# Side-chain substitutions in a minibinder against an Aeromonas aminotransferase-fold enzyme

Target sequence: GSGASPLVTGYSRAHQQLEETLADWLGVEAVLLFNCGFSANQAVLKALLGKEHLLWQDRLNHASLQEMGSQLPCKMQRFGHNDMTALERQLEPNRGLIVSEGVFSMDGDQGPWPELARLAAQSGNWLMIDDAHGLGVLGPQGRGTLAAQGVAPASVHIQMGTFGKALGVAGAFVGGSRELVDYLVNFARHYVYSTHMPAAQACAVSK

Starting minibinder, 73 residues: MIVIPLDKKKFDIEKVKKFLKELFPNGSMEVEDSEDGKSYILEFELDPDIPEDEQEILYSAVELLVQNREKLQ

Here is the predicted structure of the unmutated complex.
Amino acid sequence: GSGASPLVTGYSRAHQQLEETLADWLGVEAVLLFNCGFSANQAVLKALLGKEHLLWQDRLNHASLQEMGSQLPCKMQRFGHNDMTALERQLEPNRGLIVSEGVFSMDGDQGPWPELARLAAQSGNWLMIDDAHGLGVLGPQGRGTLAAQGVAPASVHIQMGTFGKALGVAGAFVGGSRELVDYLVNFARHYVYSTHMPAAQACAVSK
Amino acid sequence: MIVIPLDKKKFDIEKVKKFLKELFPNGSMEVEDSEDGKSYILEFELDPDIPEDEQEILYSAVELLVQNREKLQ
């Protein structure tokens, strides 16, 4: 009857089914939904990076990603925009996370994802794409920048994307391995539903 | 509520309706033809008991999926 919690049960099932559908569409093992790209990026970086790690960012990455990185306990290094020679010189084996964008909002070009994937694999470091601007726009069936460049989803550990602007508020997701998403669920659950940026709309509108 | 125009040459409306009904059995939908007859106009509404900020996320994801999934075409 009405005293049961059908909204909570249906609500939770709806999110799970949508996460499974998105994972299937993108060709990743699992997806976790977030209120916006800001919250998604913040949850990932905070969950994965402690003081023993290094964070490498493209110098043209969105200001919010750069600000998040500067506030983490890990050391952050920037490499020149799409400068893979500089990145290769900076990389230390098995030490951290490389972050770049699929399509850069600043100048509209793309990252060199085949080379980024190669460098990440060679150095034993993790690789994250912020594909907020490529998802739904580039690649076969709108699967984004990795698909447009022929890069297998499995070669990029963390994919973040946003759902666009149809309703004035964009949700987001993080996709990757089942192990990654299960870890994020336990660590970042408080950020998904209890992070208190002023309204999810404020996060989405900043783009 | 969202309104999604779907090109009749690209989309199979019965597959779209089935997809949405399976994902959101408590939602409602209506389909009309566009004025020029070339598109379906899909109006989809989630269960109103879902909190408004959650509805916005779900609607945005639904639109992305409906527009891009080849299974619906």

The target is an Aeromonas pyridoxal phosphate-dependent enzyme of the aminotransferase class I/II fold, possibly a single domain of it. The site comprises a helical stretch from Ala14 to Trp25, strand residues Leu33 and Phe34, and loops bearing Tyr11, Ser12, Asn35, Gln141 and Phe163 to Ala170. The binder engages it mainly through its second helix, with further contacts from its first helix and loops.

All structures and effects on binding described here are computed, not measured. Each round makes substitutions in the current lead, initially the starting design, and is compared with it.

## 1. Glu56Gln and Glu70Asp

Glu56Gln with Glu70Asp is predicted to be neutral. On the second helix, Glu56 rests against target Val169, whereas Gln56 only grazes target Ala170. In the following loop, Asp70 still hydrogen-bonds to target Gln141, as the Glu70 backbone did. That preserved link may explain the tolerance. The starting design remains the current lead.

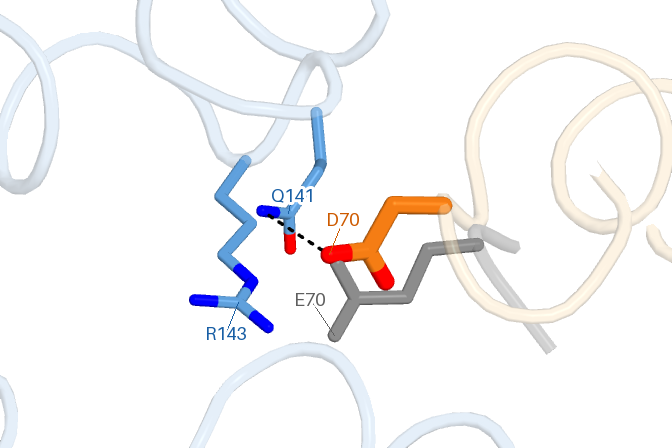
Glu70Asp near target Gln141 and Arg143, with the old side chain gray, the new one orange and target residues blue. Throughout, dashed lines are the polar contacts of just the one model drawn; a bond that most other predictions lack is treated as absent in the text.

## 2. Leu23Phe and Glu56Trp

With Leu23Phe and Glu56Trp, the modelled interaction gets much weaker. Leu23, on the first helix, lies against target Gln17 and Leu18, and Glu56 against target Val169. The variant cannot be placed reliably on the target. Either aromatic ring could crowd its neighbours, and both are dropped.

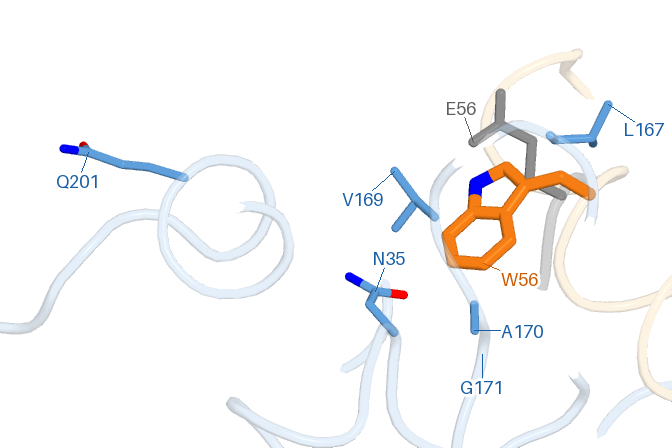
Glu56Trp with target Asn35, Leu167, Val169 and Ala170.

## 3. Leu23Phe and Glu54Gln

Pairing Leu23Phe with Glu54Gln gives a large predicted loss and is not kept. Glu54, on the second helix, hydrogen-bonds to target Tyr11 and His15; glutamine retains its shape but removes its charge. No dependable complex emerges. Phe23 recurs from the previous round, which makes it a suspect without isolating it.

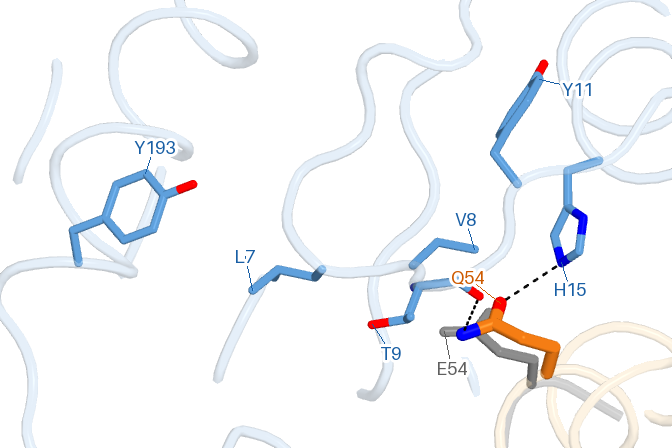
Glu54Gln with target Thr9, Tyr11, His15 and Tyr193.

## 4. Phe19Ile and Asp47Thr

Phe19Ile and Asp47Thr are predicted to weaken binding sharply. Phe19 extends from the first helix to target Thr21, while loop residue Asp47 has no persistent target partner. The shorter, branched isoleucine might reach less well or disturb the binder's own packing, but the variant's placement is too uncertain to tell. Neither is retained.

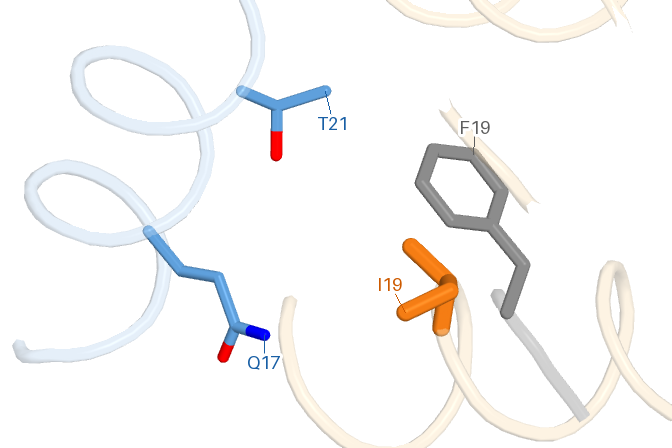
Phe19Ile beside target Gln17 and Thr21.

## 5. Glu54Tyr and Glu63Ser

The combination of Glu54Tyr and Glu63Ser is predicted to be deleterious, so the current lead stands. Glu63, on the second helix, makes no lasting target contact. Tyrosine at 54 replaces the carboxylate bonded to target Tyr11 and His15 with a bulky ring. This is a plausible cause, although no reliable complex is available to confirm it.

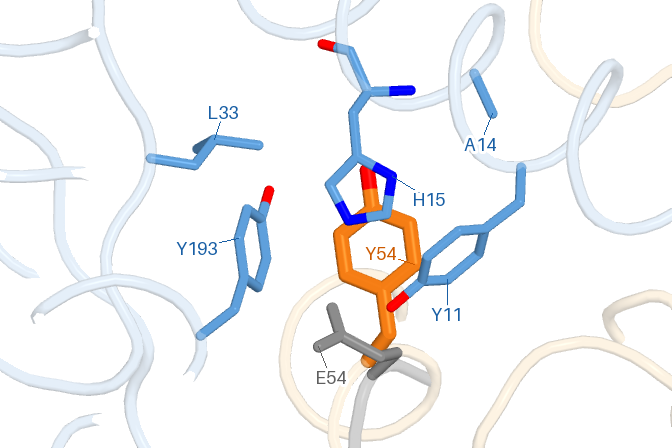
Glu54Tyr laid onto the earlier design's pose, near target Tyr11, Ala14 and His15.

## 6. Ile57Val and Leu64Thr

Ile57Val and Leu64Thr bring a predicted gain, and both enter the current lead. Each shortens a side chain on the second helix. Ile57 contacts target Asn35, Phe163 and Gly171, of which Val57 keeps only Gly171. Thr64 retains target Trp25 and Phe163 but gives up Leu135.

Elsewhere, binder Leu58 reaches target Leu18 and binder Ser60 reaches target Ala170, while binder Glu54 loses its hydrogen bond to target His15. The reduced bulk may let the helix settle differently against the site.

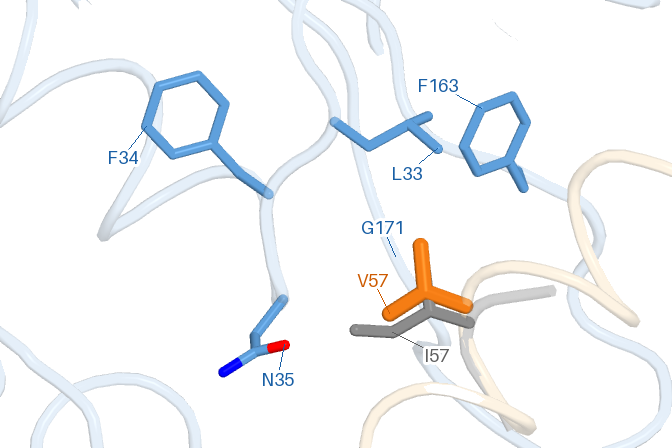
Ile57Val among target Phe34, Asn35, Phe163 and Gly171.

## 7. Asn26Asp and Leu58Met

The modelled interaction gets stronger with Asn26Asp and Leu58Met, and both are carried forward. Loop position 26 has no regular target contact before or after. Met58 keeps the leucine's contacts with target His15 and Leu18 and adds Ala14, while binder Val57 regains target Asn35. A longer, flexible hydrophobic chain plausibly follows the target helix better, though a contribution from Asp26 cannot be excluded.

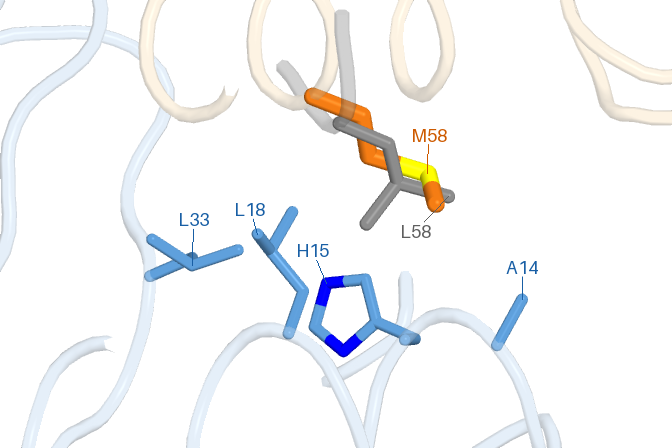
Leu58Met with target Ala14, His15, Leu18 and Leu33.

## 8. Ala61Gly and Thr64Leu

Ala61Gly with Thr64Leu produces a large predicted loss and is set aside. In the current lead, Ala61 sits against target Leu18 and Phe163, and Thr64 against target Trp25 and Phe163. The variant finds no well-defined position. Because Leu64 was accommodated in the starting design, the difficulty may lie in this particular combination of side chains.

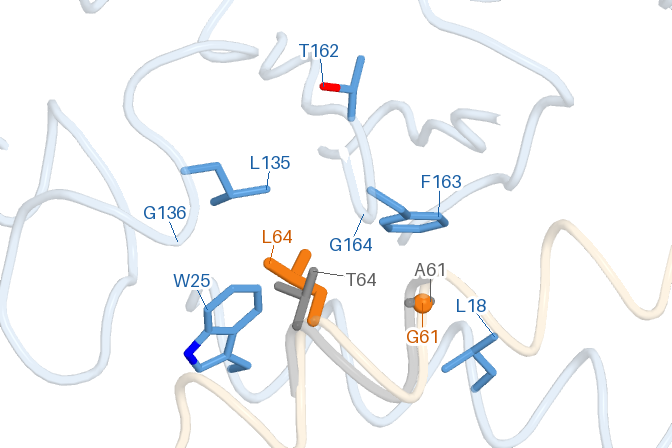
Thr64Leu and Ala61Gly near target Leu18, Trp25, Leu135 and Phe163.

## 9. Leu23Tyr and Thr64Phe

Leu23Tyr and Thr64Phe are predicted to be strongly deleterious and are not adopted. Tyr23 meets target Thr21 in place of Gln17 and Leu18. Phe64 keeps target Trp25 and Phe163 and adds Gly136, but binder Arg69 no longer lies against Trp25. The rings may displace existing packing even as they find new partners.

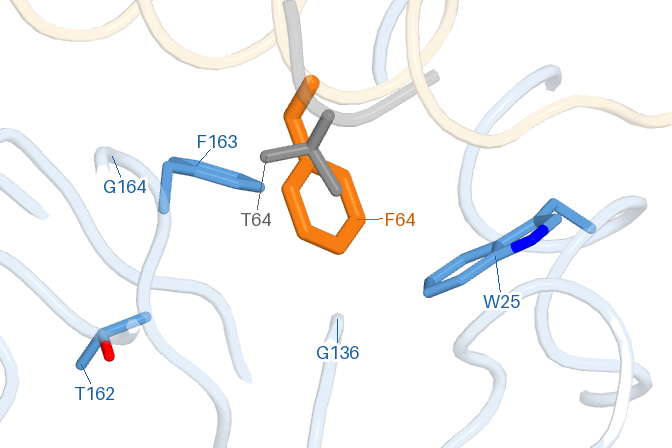
Thr64Phe with target Trp25, Gly136 and Phe163.

## 10. Glu54Ile and Glu56Arg

For Glu54Ile with Glu56Arg, the modelled interaction is far weaker, leaving the current lead unchanged. Here Glu54 only brushes target Ser5, and Glu56 target Val169. Such slight contacts do not explain why the variant lacks a credible docking position. Removing both negative charges and adding a positive one may matter.

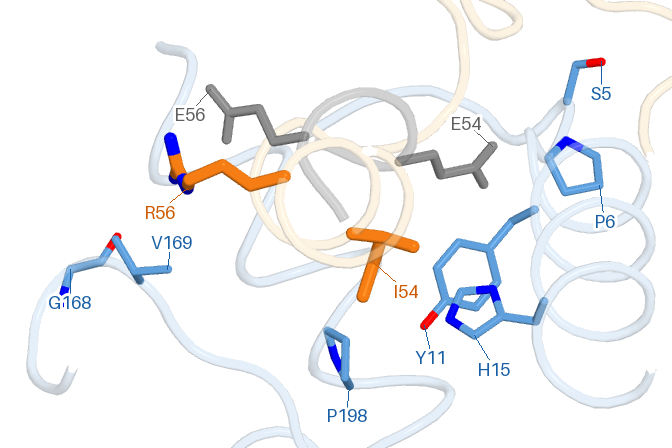
Glu54Ile and Glu56Arg near target Ser5, Tyr11, His15 and Val169.

## 11. Glu22Lys and Leu65Met

A large predicted loss follows Glu22Lys and Leu65Met, and neither is kept. Glu22, on the first helix, skims target Gln17, whereas Leu65 nestles among target Thr21, Leu22 and Trp25. The variant's placement is uncertain. Methionine may fit this hydrophobic patch less well than leucine, but the charge reversal could also contribute.

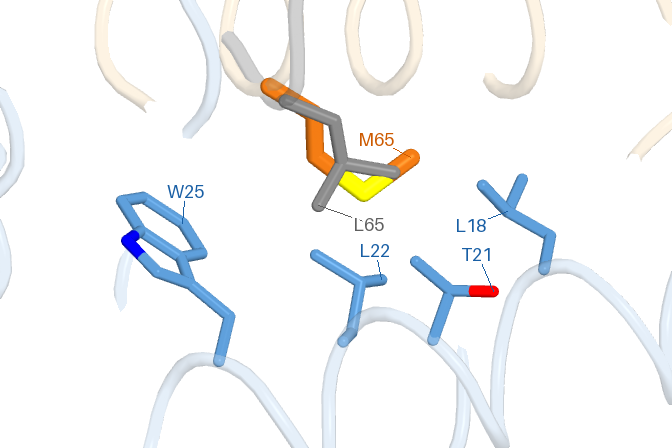
Leu65Met among target Leu18, Thr21, Leu22 and Trp25.

## 12. Ser60Ala and Leu65Ile

Ser60Ala and Leu65Ile are predicted to weaken binding and are discarded. Ala60 contacts target Phe163 as serine does. Ile65 holds target Thr21 and Leu22 but loses Trp25, although binder Ile2 now reaches target Leu167. Branching closer to the backbone may keep isoleucine from the tryptophan ring, again suggesting that leucine's shape matters here.

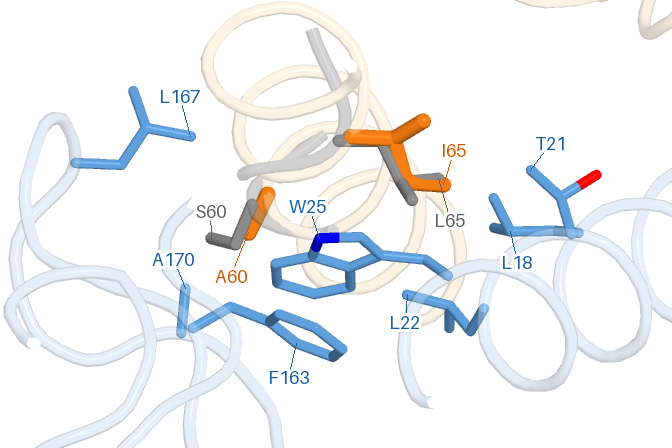
Leu65Ile and Ser60Ala with target Thr21, Leu22, Trp25 and Phe163.

## 13. Glu54Tyr and Ala61Gln

With Glu54Tyr and Ala61Gln, the predicted loss is large, and the current lead is retained. Glu54 has only marginal contact with target Ser5, but Ala61 faces target Leu18 and Phe163. No trustworthy complex is obtained. Glutamine would put a longer, polar chain against these hydrophobic residues, though Tyr54 also accompanied a predicted loss in round 5.

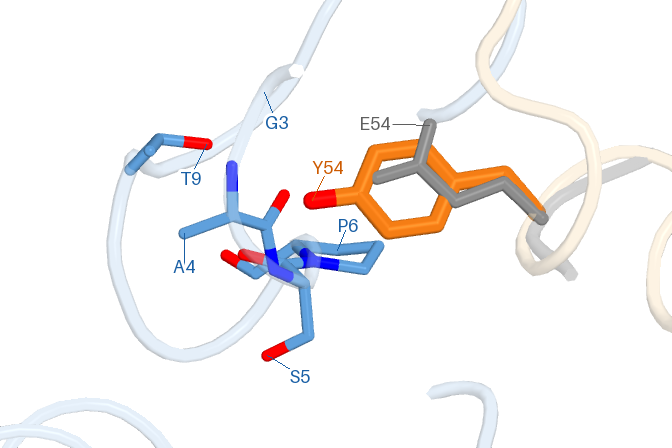
Glu54Tyr laid onto the earlier design's pose, near target Ala4, Ser5, Pro6 and Thr9.

## 14. Tyr59Ser and Ala61Phe

Tyr59Ser with Ala61Phe makes the modelled interaction much weaker, and both are dropped. Tyr59, on the second helix, has no consistent target contact, and the variant cannot be positioned with confidence. Phenylalanine at 61 matches the hydrophobic character of target Leu18 and Phe163, so, taken with Gln61, the result suggests a lack of room.

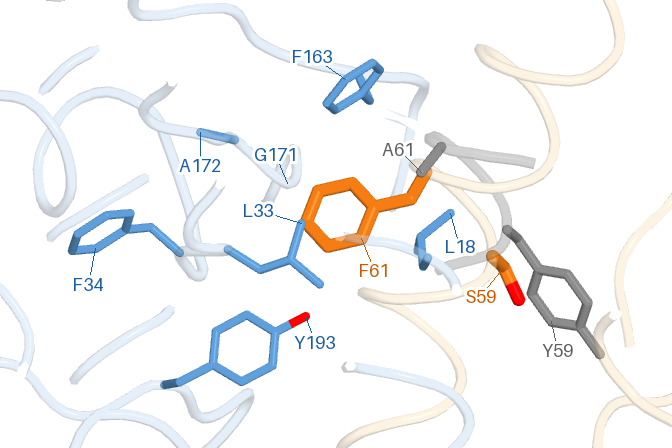
Ala61Phe and Tyr59Ser near target Leu18, Phe34 and Phe163.

## 15. Glu63Tyr and Asn68Leu

Glu63Tyr and Asn68Leu are predicted to be deleterious and are not carried forward. Tyr63 reaches target Ala166, where glutamate had no stable partner. At the end of the second helix, Leu68 keeps target Trp25 but loses Gln141, a polar neighbour that may suit asparagine better. Binder Ile2 gains target Leu167, while binder Val57 leaves target Gly171.

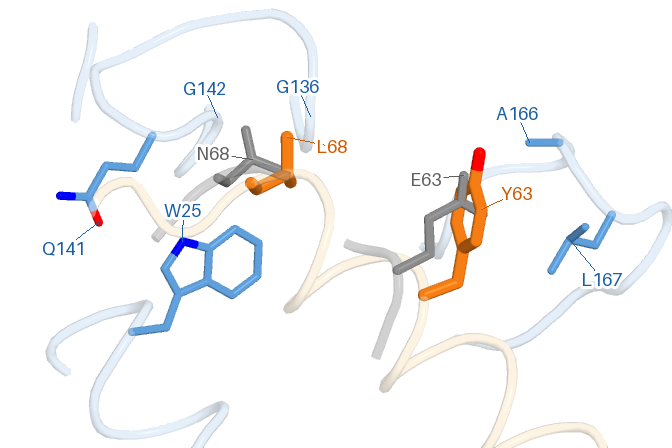
Asn68Leu and Glu63Tyr with target Trp25, Gln141 and Ala166.

## 16. Ser60Gly and Ala61Gly

Ser60Gly with Ala61Gly is predicted to be beneficial and becomes the current lead. Ser60 and Ala61 both press on target Phe163, and Ala61 also on Leu18. The glycines make only light contact: Gly60 with target Phe163 and Val169, and Gly61 with target Leu18, Leu22 and Phe163.

Binder Glu54 now hydrogen-bonds to target His15 and to Ser12, including its backbone. Binder Leu23 loses target Leu18, and binder Val57 loses target Gly171. Glycine usually destabilizes helices, but removing both side chains may let this one seat more favorably. The contrast with round 8 indicates that the effect of Gly61 depends on its neighbours.

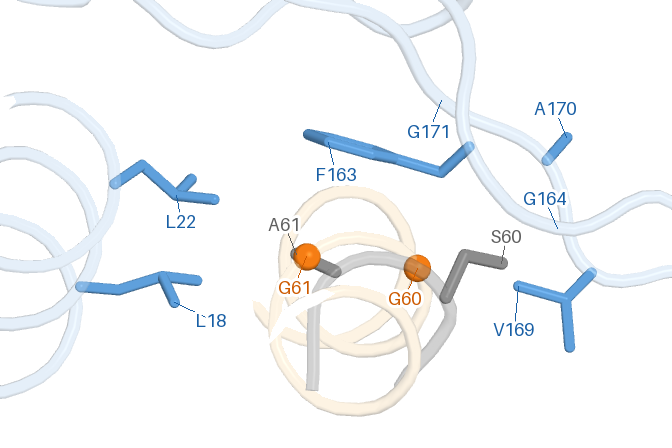
Ser60Gly and Ala61Gly facing target Leu18, Leu22, Phe163 and Val169.

## 17. Asp49Glu and Arg69Lys

Asp49Glu and Arg69Lys leave predicted binding about the same, and the current lead stays. Loop position 49 has no sustained target contact in either form. Arg69 forms a salt bridge with target Asp24 and lies against Trp25, while Lys69 merely grazes target Trp25 and Gln141. Binder Val57 also loses target Phe34. The salt bridge thus appears dispensable in this setting.

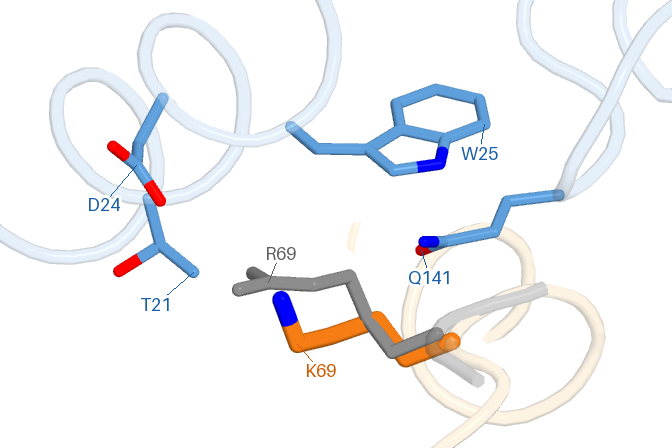
Arg69Lys near target Asp24, Trp25 and Gln141.

## 18. Phe24Tyr and Gly60Val

Phe24Tyr and Gly60Val are predicted to weaken binding greatly, and neither is adopted. Binder Phe24, in the loop after the first helix, covers target Ala14 and Leu18, where an added hydroxyl could be unwelcome. Valine at 60 introduces branched bulk beside target Phe163 and Val169. With no reliable complex, these explanations cannot be separated.

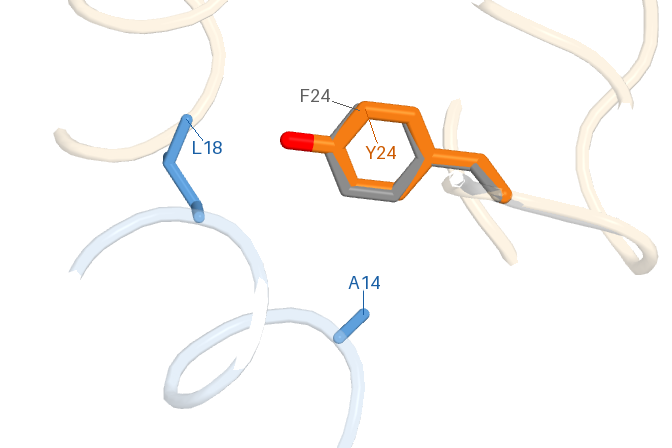
Phe24Tyr laid onto the earlier design's pose, beside target Ala14 and Leu18.

## Final design and preferences of the site

The best design comes from round 16 and carries Asn26Asp, Ile57Val, Leu58Met, Ser60Gly, Ala61Gly and Leu64Thr. Its interface is modelled with confidence, and its predicted binding is far stronger than that of the starting design.

Final sequence: MIVIPLDKKKFDIEKVKKFLKELFPDGSMEVEDSEDGKSYILEFELDPDIPEDEQEVMYGGVETLVQNREKLQ

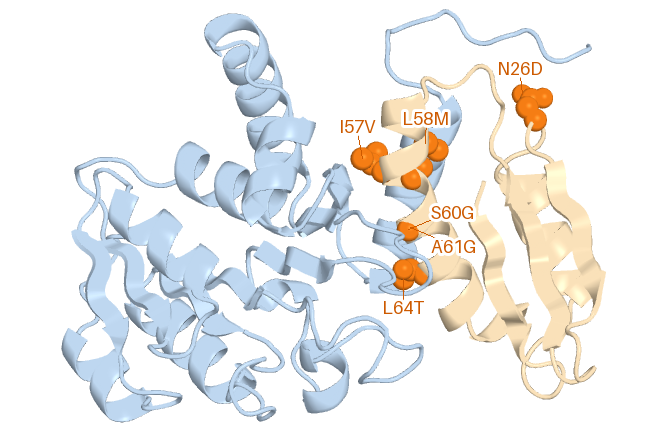
The final complex, with the target pale blue, the binder pale orange and side chains that differ from the start as orange spheres.

Because substitutions come in pairs, individual preferences are inferences. The predictions favor a second helix with little bulk facing target Phe163: glycines together at 60 and 61, flanked by Val57 against target Phe34 and Asn35, and Thr64 against target Trp25 and Phe163.

Along the target helix, they favor well-fitted hydrophobic side chains. Binder Met58 spans target Ala14, His15 and Leu18, and binder Leu65 meets target Thr21, Leu22 and Trp25. Binder Phe19, Leu23, Phe24 and Val62 complete this surface.

At the edges, the models favor polar residues: binder Glu54 bonding to target Ser12 and His15, and binder Asn68 beside target Trp25 and Gln141. Positions 69 and 70 tolerate conservative changes that preserve charge.

The predictions argue against aromatic rings at 23, 56 and 64, bulky side chains at 60 and 61, and replacing Glu54 or Leu65. Overall, they favor a close fit over extra side-chain volume.